The target is a DUF4488 domain-containing protein from Aequorivita.

Target sequence: MKHVLVVLMLLPLFSFAQKIDQNYFIGKWVAEAKGEGKIEVGFITFTEDGFAFMELDGQILGGKEFITLKEEKASLTYEVNTDAEPIKIDFILTVLSTQEQRSLSCIAKPIDDNTMWFTVNSEEIEITDFTDKNSIVLIKV

Starting minibinder sequence: MEEEAEKASGRVSFKFQFLLMIFLLFPEFFSEEELQYLLEELRRQAKDEDSEEAFERYAREFEKEIEEAQ

This is the structural model for those sequences.
Amino acid sequence: MKHVLVVLMLLPLFSFAQKIDQNYFIGKWVAEAKGEGKIEVGFITFTEDGFAFMELDGQILGGKEFITLKEEKASLTYEVNTDAEPIKIDFILTVLSTQEQRSLSCIAKPIDDNTMWFTVNSEEIEITDFTDKNSIVLIKV
Amino acid sequence: MEEEAEKASGRVSFKFQFLLMIFLLFPEFFSEEELQYLLEELRRQAKDEDSEEAFERYAREFEKEIEEAQ
């Protein structure tokens, strides 16, 4: 019983089965690549009105309307499927003049309220668990 | 971009994953030379056993994009 008491004191972080909804993802998430003596900072932002931004080294792409590197106007939106396991996040790029679309499927696993595993999805090569060998960690700013 | 390759660790490079996401969303942004460079970096990182899982998954998505562009 004494060892059970110590374990119970450590388990408050698991006291409720949480339901993750798509509001969990709203905000700005940072990833830092430490190692090899270099720090790089990247961001992924999910807005409440359904747009996404991607930022690396101060270069920002995405949002409701932006100019692509091919000088085309585009929009970057996101969709979350919280009923999928792991949670699926789709990014949809729409070229505004033609309405042509391209999508990128990603997967995520919340660690806590402000931290999640995140990687590109592959339906043909599925992961069984998120690790630092197959994904990155995003931290909400 | 090649600096991360020389300082290989047992972890997926954030910069490399971010560039792969950019490529998969914006494949027309990259020249054939840049695509070959990214593919060679994927293959080189896959030789590190700790990165093999990420390489196989990323290479499959990369191949699907090439097929769709045709």
């Amino acid at each position: 019983m004494k060892h059970v008491l110590v374990v119970l004191m450590l388990l408050p972080l698991f006291s409720f089965a949480q339901k993750i909804d798509q509001n969990y993802f709203i905000g700005k998430w940072v990833a830092e690549a430490k190692g090899e003596g270099k720090i790089e900072v990247g961001f992924i932002t999910f807005t409440e009105d359904g747009f996404a931004f991607m930022e690396l080294d101060g270069q920002i792409l995405g949002g409701k309307e932006f100019i692509t590197l091919k000088e085309e106007k585009a929009s970057l939106t996101y969709e979350v499927n919280t009923d999928a396991e792991p949670i699926k996040i789709d990014f949809i790029l729409t070229v505004l003049s033609t309405q042509e679309q391209r999508s990128l499927s990603c997967i995520a696993k919340p660690i806590d309220d402000n931290t999640m595993w995140f990687t590109v999805n592959s339906e043909e090569i599925e992961i069984t668990d998120f690790t630092d060998k197959n994904s990155i960690v995003l931290i909400k700013v | 971009m090649e600096e991360e390759a020389e300082k290989a660790s047992g972890r997926v490079s954030f910069k490399f994953q971010f560039l792969l996401m950019i490529f998969l969303l914006f494949p027309e942004f990259f020249s054939e030379e840049e695509l070959q460079y990214l593919l060679e970096e994927l293959r080189r990182q896959a030789k590190d056993e700790d990165s093999e899982e990420a390489f196989e998954r990323y290479a499959r998505e990369f191949e699907k994009e090439i097929e769709e562009a045709q």

All structures here are computed, so every effect on binding is a prediction, not a measurement.

## Trial 1

The starting sequence is the working design, and it has no reliably modelled position on the target. What does p.Val12Ala do in a binder loop?

Result: The variant is predicted to bind about as well. It remains unplaced despite the smaller side chain.

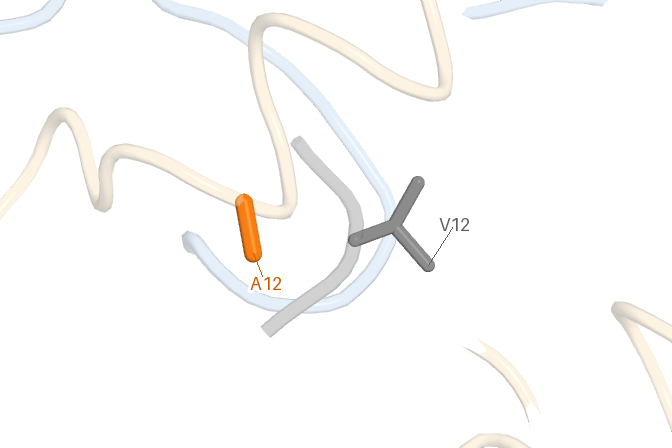
The site of p.Val12Ala, with the old binder overlaid on the new pose and no target residue nearby (close-ups show old side chains gray, new ones orange and target residues blue). In every panel, a dashed line is a polar contact in that particular model; the text goes by what most predictions agree on, which may be fewer bonds.

## Trial 2

Binder Gln17 (helix 1) and Arg57 (helix 3) have no known partners. Do the aromatic replacements p.Gln17Tyr and p.Arg57Trp matter?

Result: Predicted binding is essentially unchanged. The added rings yield no dependable docking arrangement.

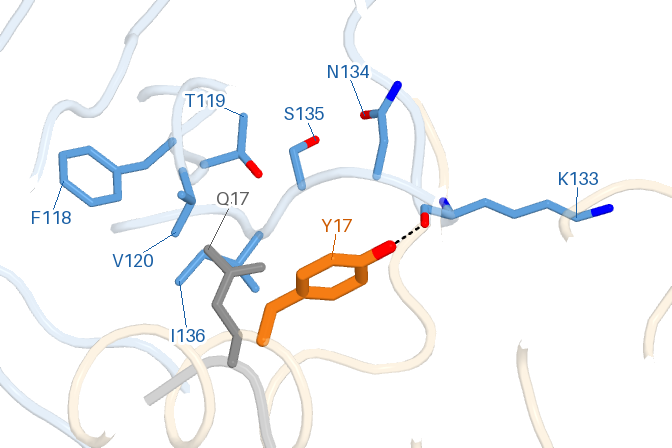
The p.Gln17Tyr site with target Phe118, Val120 and Ile136.

## Trial 3

What happens when p.Leu24Trp enlarges a hydrophobic residue of helix 1 whose contacts are still undefined?

Result: The design is predicted to bind much as before, and its placement stays uncertain.

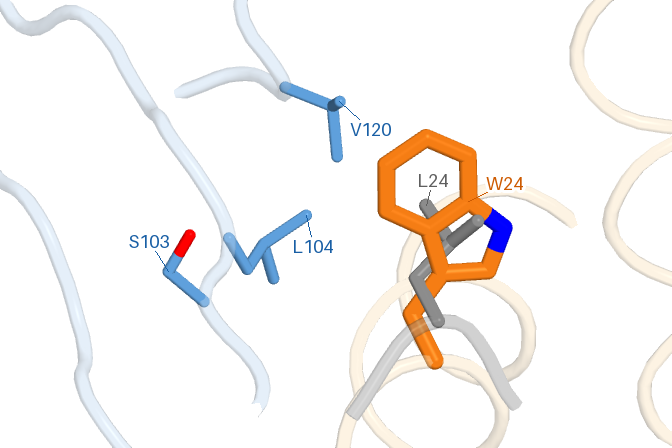
The p.Leu24Trp site with target Ser103, Leu104 and Val120.

## Trial 4

The mutations p.Gly10Ala and p.Val12Ile each add a carbon to a loop residue without established contacts. How does the pair fare?

Result: No appreciable change in binding is predicted, and no trustworthy interface emerges.

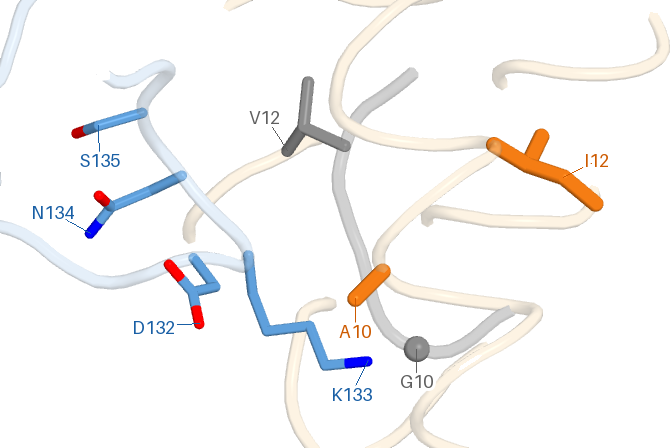
The p.Gly10Ala and p.Val12Ile sites with target Asp132 to Ser135.

## Trial 5

With no contacts assigned to either residue, what follows from removing a loop charge by p.Arg11Met and a helix 3 ring by p.Tyr58Gln?

Result: This variant is also predicted to bind similarly. Where it sits remains unresolved.

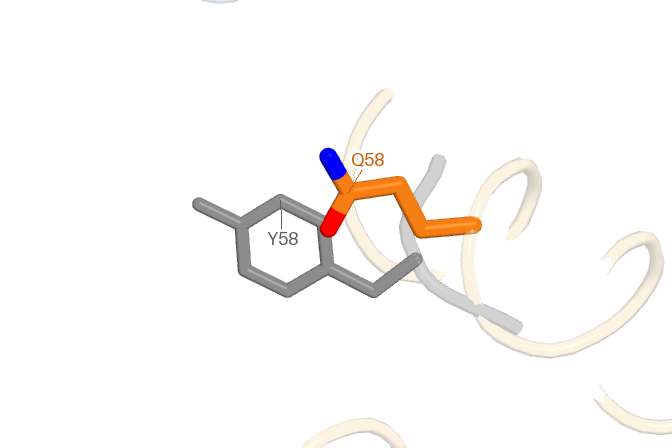
The p.Tyr58Gln site, with the old binder overlaid and no target residue close enough to draw.

## Trial 6

This trial combines p.Met21Lys and p.Leu24Phe in helix 1 with p.Glu61Asn in helix 3, all at sites without defined partners. What is their joint effect?

Result: The variant is predicted to bind worse. Lysine puts a charge in a hydrophobic stretch, which may be costly, but without a reliable pose or separate tests the cause is unknown.

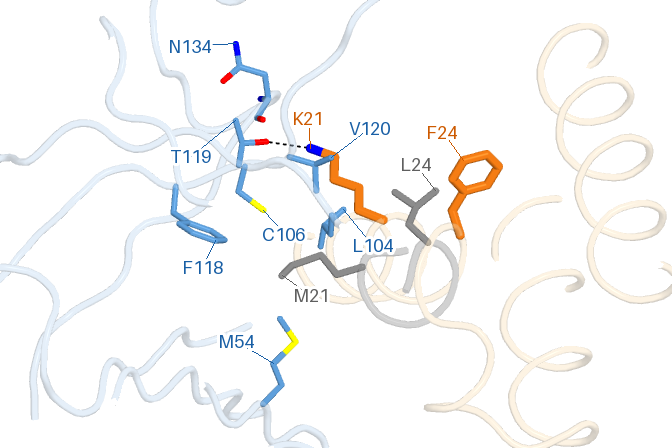
The p.Met21Lys and p.Leu24Phe sites with target Met54, Leu104 and Phe118.

## Trial 7

Do p.Glu3Lys, a charge reversal near the N-terminus, and p.Glu53Asp, a shortening in helix 3, make a difference? Neither glutamate has known contacts.

Result: Predicted binding stays about level, and the binder still lacks a settled position.

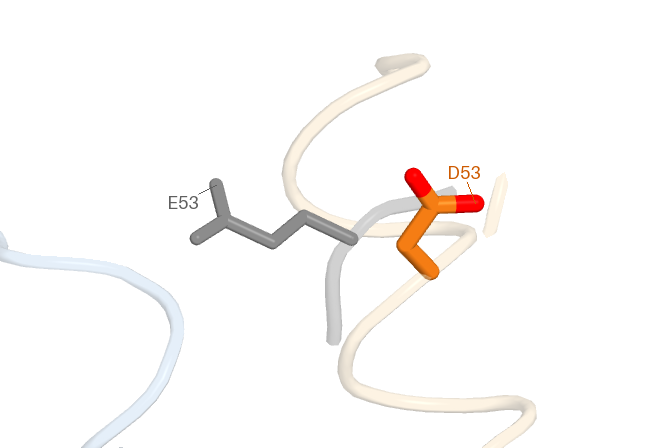
The p.Glu53Asp site, with the old binder overlaid and no target residue within drawing range.

## Trial 8

Binder Phe29 lies in the loop after helix 1, its partners undetermined. What does removing its ring with p.Phe29Ala do?

Result: The design is predicted to bind about the same. With both versions unplaced, this says little about the ring's role in a docked binder.

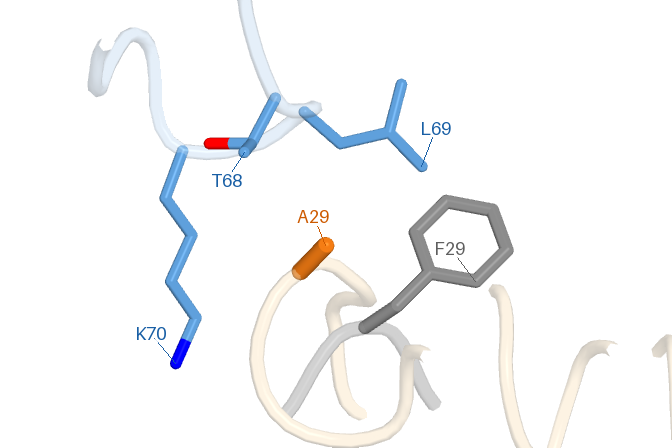
The p.Phe29Ala site with target Thr68, Leu69 and Lys70.

## Trial 9

How does the binder respond to p.Glu65Leu, which makes an acidic helix 3 residue with no assigned contacts hydrophobic?

Result: It is predicted to bind neither better nor worse, and docking remains uncertain. The starting sequence is still the working design.

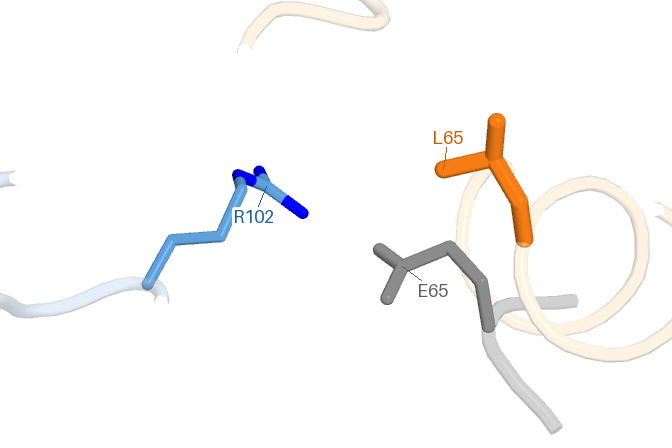
The p.Glu65Leu site with target Arg102.

## Trial 10

Binder Val12 and Gln17 still have no defined partners. What comes of combining p.Val12Met in the loop with p.Gln17Leu in helix 1?

Result: The pair is predicted to bind better, and both mutations enter the working design, which now has a credible pose. Met12 lies against target Asn134, Ser135 and Ile136 and makes a backbone-to-backbone hydrogen bond with Asp132. Leu17 nestles against target Phe118, Thr119, Val120 and Ile136.

Leucine plausibly suits this largely hydrophobic patch better than polar glutamine or bulky tyrosine, while methionine reaches further than alanine, valine or isoleucine. Neither mutation is tested alone, so the credit cannot be divided.

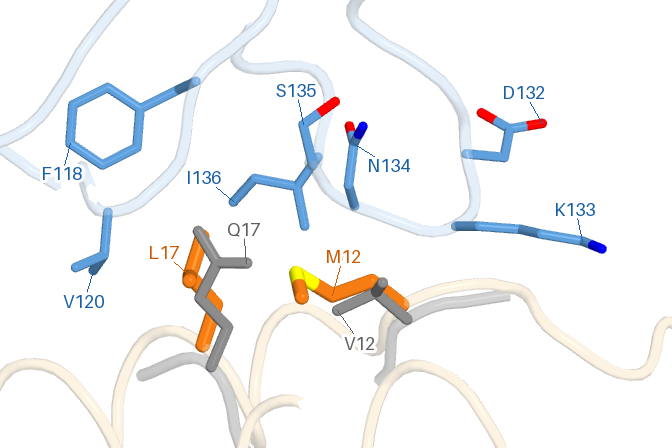
The p.Gln17Leu and p.Val12Met sites with target Phe118, Val120 and Asp132 to Ile136.

## Trial 11

Binder Glu34, in helix 2, makes no consistent contact with the target. Does p.Glu34Val matter?

Result: The mutant is predicted to bind worse. Val34 also finds no partner, and binder Lys15 loses its contact with target Leu56. The effect may be indirect, since β-branched valine is less suited to helices than glutamate.

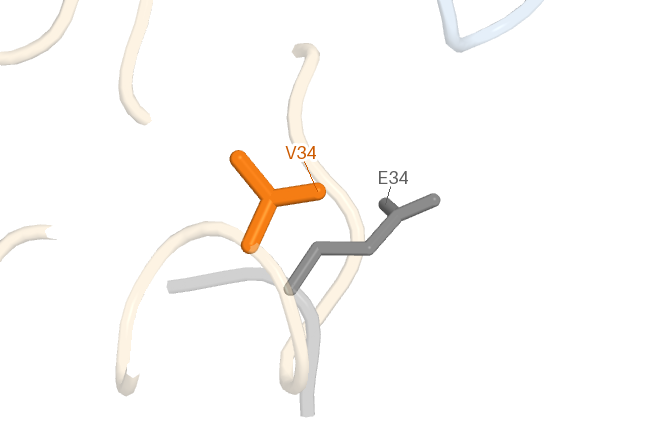
The p.Glu34Val site, with the old binder overlaid and no target residue nearby.

## Trial 12

Binder Lys15 (helix 1) rests on target Leu56 and forms a salt bridge with Asp57. Binder Phe29 grazes target Thr68, Leu69 and Lys70, and binder Arg57 brushes Glu124 and Ile125. What do p.Lys15Arg, p.Phe29Tyr and p.Arg57Lys do together?

Result: Little change in binding is predicted, so none is kept. Arg15 retains the salt bridge but loses target Leu56, Tyr29 settles against Leu69, and Lys57 only skims Glu124. These conservative swaps seem to trade small gains for small losses.

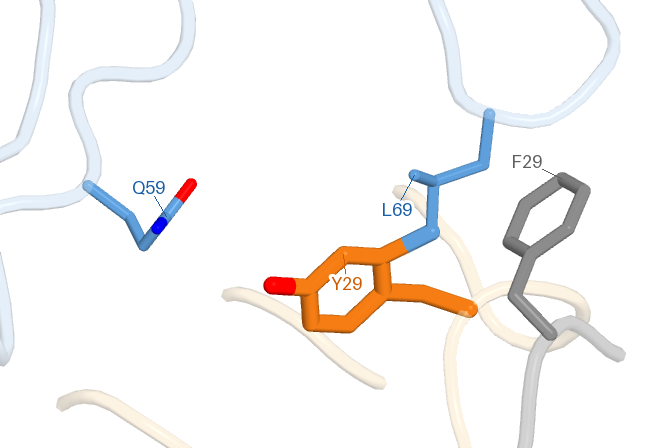
The p.Phe29Tyr site with target Gln59 and Leu69, the old binder overlaid on the new pose.

## Trial 13

Binder Leu19 (helix 1) contacts target Leu56, binder Tyr58 contacts Val120, and Phe29 lightly meets target residues 68 to 70. How do p.Leu19Thr, p.Phe29Tyr and p.Tyr58Trp fare?

Result: The variant is predicted to bind comparably and is set aside. Tyr29 leans on target Thr68 and Leu69, and Trp58 shifts to Ile125. Thr19 scarcely reaches target Leu56, which binder Lys15 also leaves, perhaps offsetting the closer loop contact.

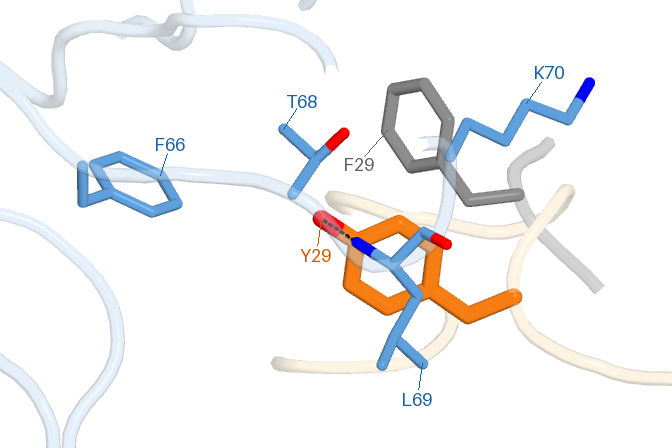
The p.Phe29Tyr site with target Phe66, Thr68, Leu69 and Lys70, the old binder overlaid.

## Trial 14

Binder Phe18 (helix 1) covers target Gly42, Phe43, Ile44, Leu56 and Ile136, while Phe30 (loop) and Asp48 (helix 2) have no lasting contacts. What is the effect of p.Phe18Tyr, p.Phe30Met and p.Asp48Asn?

Result: This design is predicted to bind better, and all three join the working design. Tyr18 lies along target Met54, Glu55 and Leu56, Met30 just reaches Leu69, and Asn48 remains unengaged. Binder Phe14 exchanges target Glu32, Ala33 and Glu40 for Ile44, and binder Leu25 gains Leu93 and Arg102.

Helix 1 appears to seat better on the hydrophobic strands, though this trial cannot single out one mutation.

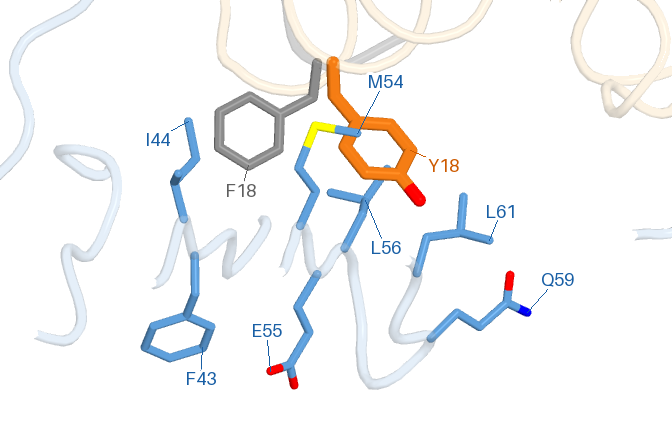
The p.Phe18Tyr site with target Ile44, Met54, Glu55 and Leu56.

## Trial 15

Binder Phe14 (helix 1) sits among target Ala31, Gly42, Ile44, Leu56 and Ile136. Binder Ser31 (loop) grazes target Leu69, and Arg57 brushes Glu124 and Ile125. What follows from p.Phe14His, p.Ser31Glu and p.Arg57Asn?

Result: The binder is predicted to bind worse, and in a different pose. His14 contacts target Glu40, Leu56 and Asp57, hydrogen bonding to the last. Glu31 forms a salt bridge with target Arg102, and Asn57 has no stable partner. The new polar bonds may not repay the loss of phenylalanine's hydrophobic seat, although the other mutations could contribute.

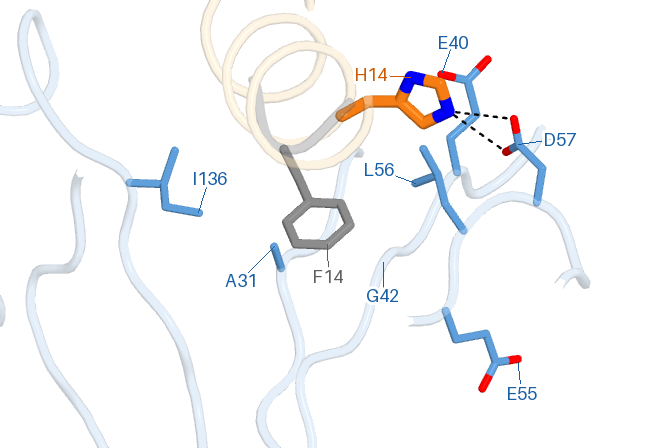
The p.Phe14His site with target Glu40, Leu56, Asp57 and Ile136.

## Trial 16

Binder Met30 makes only a glancing contact with target Leu69. What happens when p.Met30Phe restores the original residue?

Result: The reversion is predicted to bind worse. Phe30 does not hold on to the target. Binder Pro27 gains target Arg102, but Lys15 loses Leu56 and Glu52 loses Asn134. This isolates a benefit of Met30, whose flexibility may fit the loop better than a rigid ring.

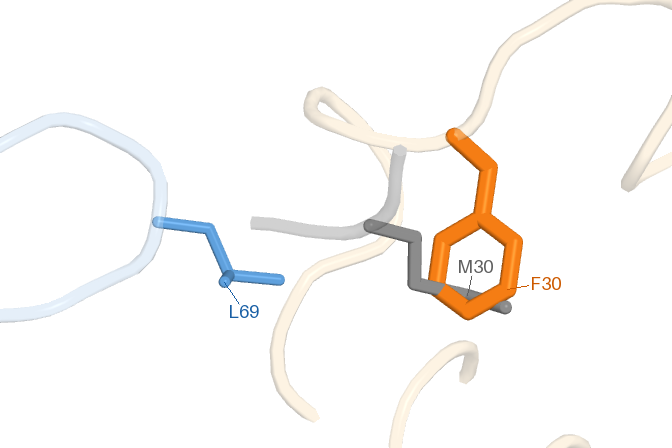
The p.Met30Phe site with target Leu69.

## Trial 17

At the end of helix 1, binder Phe26 contacts target Leu61 and Leu93. Does adding a hydroxyl through p.Phe26Tyr change things?

Result: Predicted binding holds roughly steady, and Phe26 stays. Tyr26 keeps target Leu93 and swaps Leu61 for Thr68 and Arg102, apparently an even exchange.

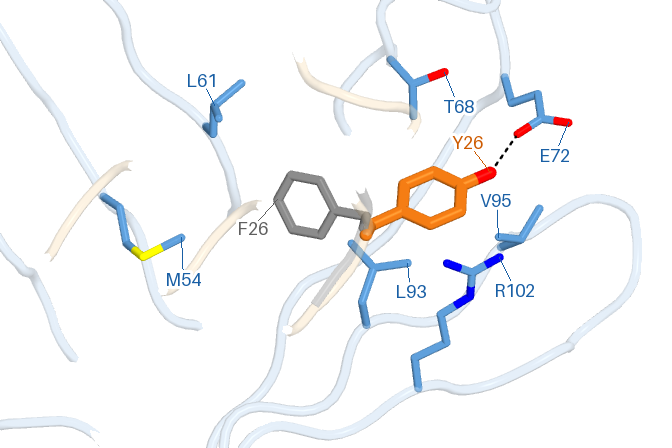
The p.Phe26Tyr site with target Leu61, Thr68, Leu93 and Arg102.

## Trial 18

Binder Glu28, in the loop after helix 1, touches target Lys70 and forms a salt bridge with Arg102. What does p.Glu28Pro do?

Result: The mutant is predicted to bind far better and becomes the working design. Pro28 rests against target Arg102, and its backbone hydrogen bonds to Lys70. The backbone of binder Leu24 now bonds to target Arg102, while Phe29 gains a backbone-to-backbone bond with Lys70 and contact with Val95. Contacts lost are binder Phe29 with target Thr68, and binder Glu52 and Phe55 with target Asn134.

Proline probably stiffens the loop in a shape that lines up these hydrogen bonds, outweighing the lost salt bridge.

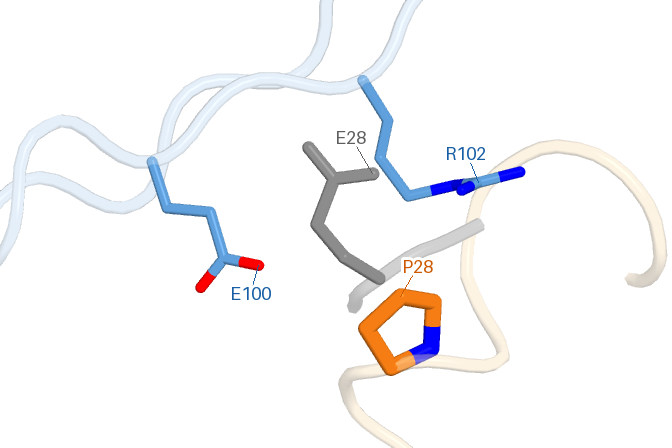
The p.Glu28Pro site with target Glu100 and Arg102, the old binder overlaid on the new pose.

## What this target wants

The best design carries p.Val12Met, p.Gln17Leu, p.Phe18Tyr, p.Glu28Pro, p.Phe30Met and p.Asp48Asn. It is predicted to bind far better than the start, with a confidently modelled interface.

Final sequence: MEEEAEKASGRMSFKFLYLLMIFLLFPPFMSEEELQYLLEELRRQAKNEDSEEAFERYAREFEKEIEEAQ

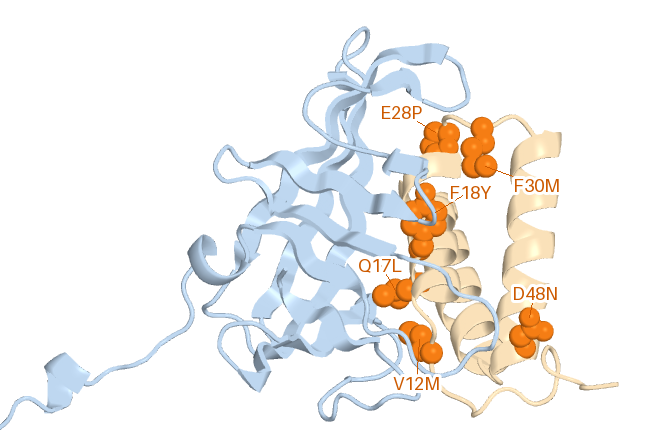
The final complex, with the target pale blue, the binder pale orange and mutated side chains as orange spheres.

The predictions favor a hydrophobic helix 1 laid across the target's strands. Binder positions 14 and 18 suit aromatic rings near target Leu56, and position 17 suits leucine against Phe118, Val120 and Ile136. Binder Met21, Leu25 and Phe26 extend this nonpolar face over target Met54, Phe91, Leu93 and Leu104.

Backbone hydrogen bonds secure both ends: binder Met12 to target Asp132, Leu24 and Leu25 to Arg102, and Pro28 and Phe29 to Lys70. Proline at binder position 28 and methionine at 30 have the clearest individual support. Helix 3 adds polar contacts, with binder Arg57 and Glu61 bonding to target Ser122 and Arg60 pairing with Glu124, though none is tested alone.

The predictions disfavor phenylalanine at binder position 30 and valine at 34. Less certainly, they argue against polar or charged replacements at 14 and 21, and against sacrificing hydrophobic fit or loop shape for a salt bridge.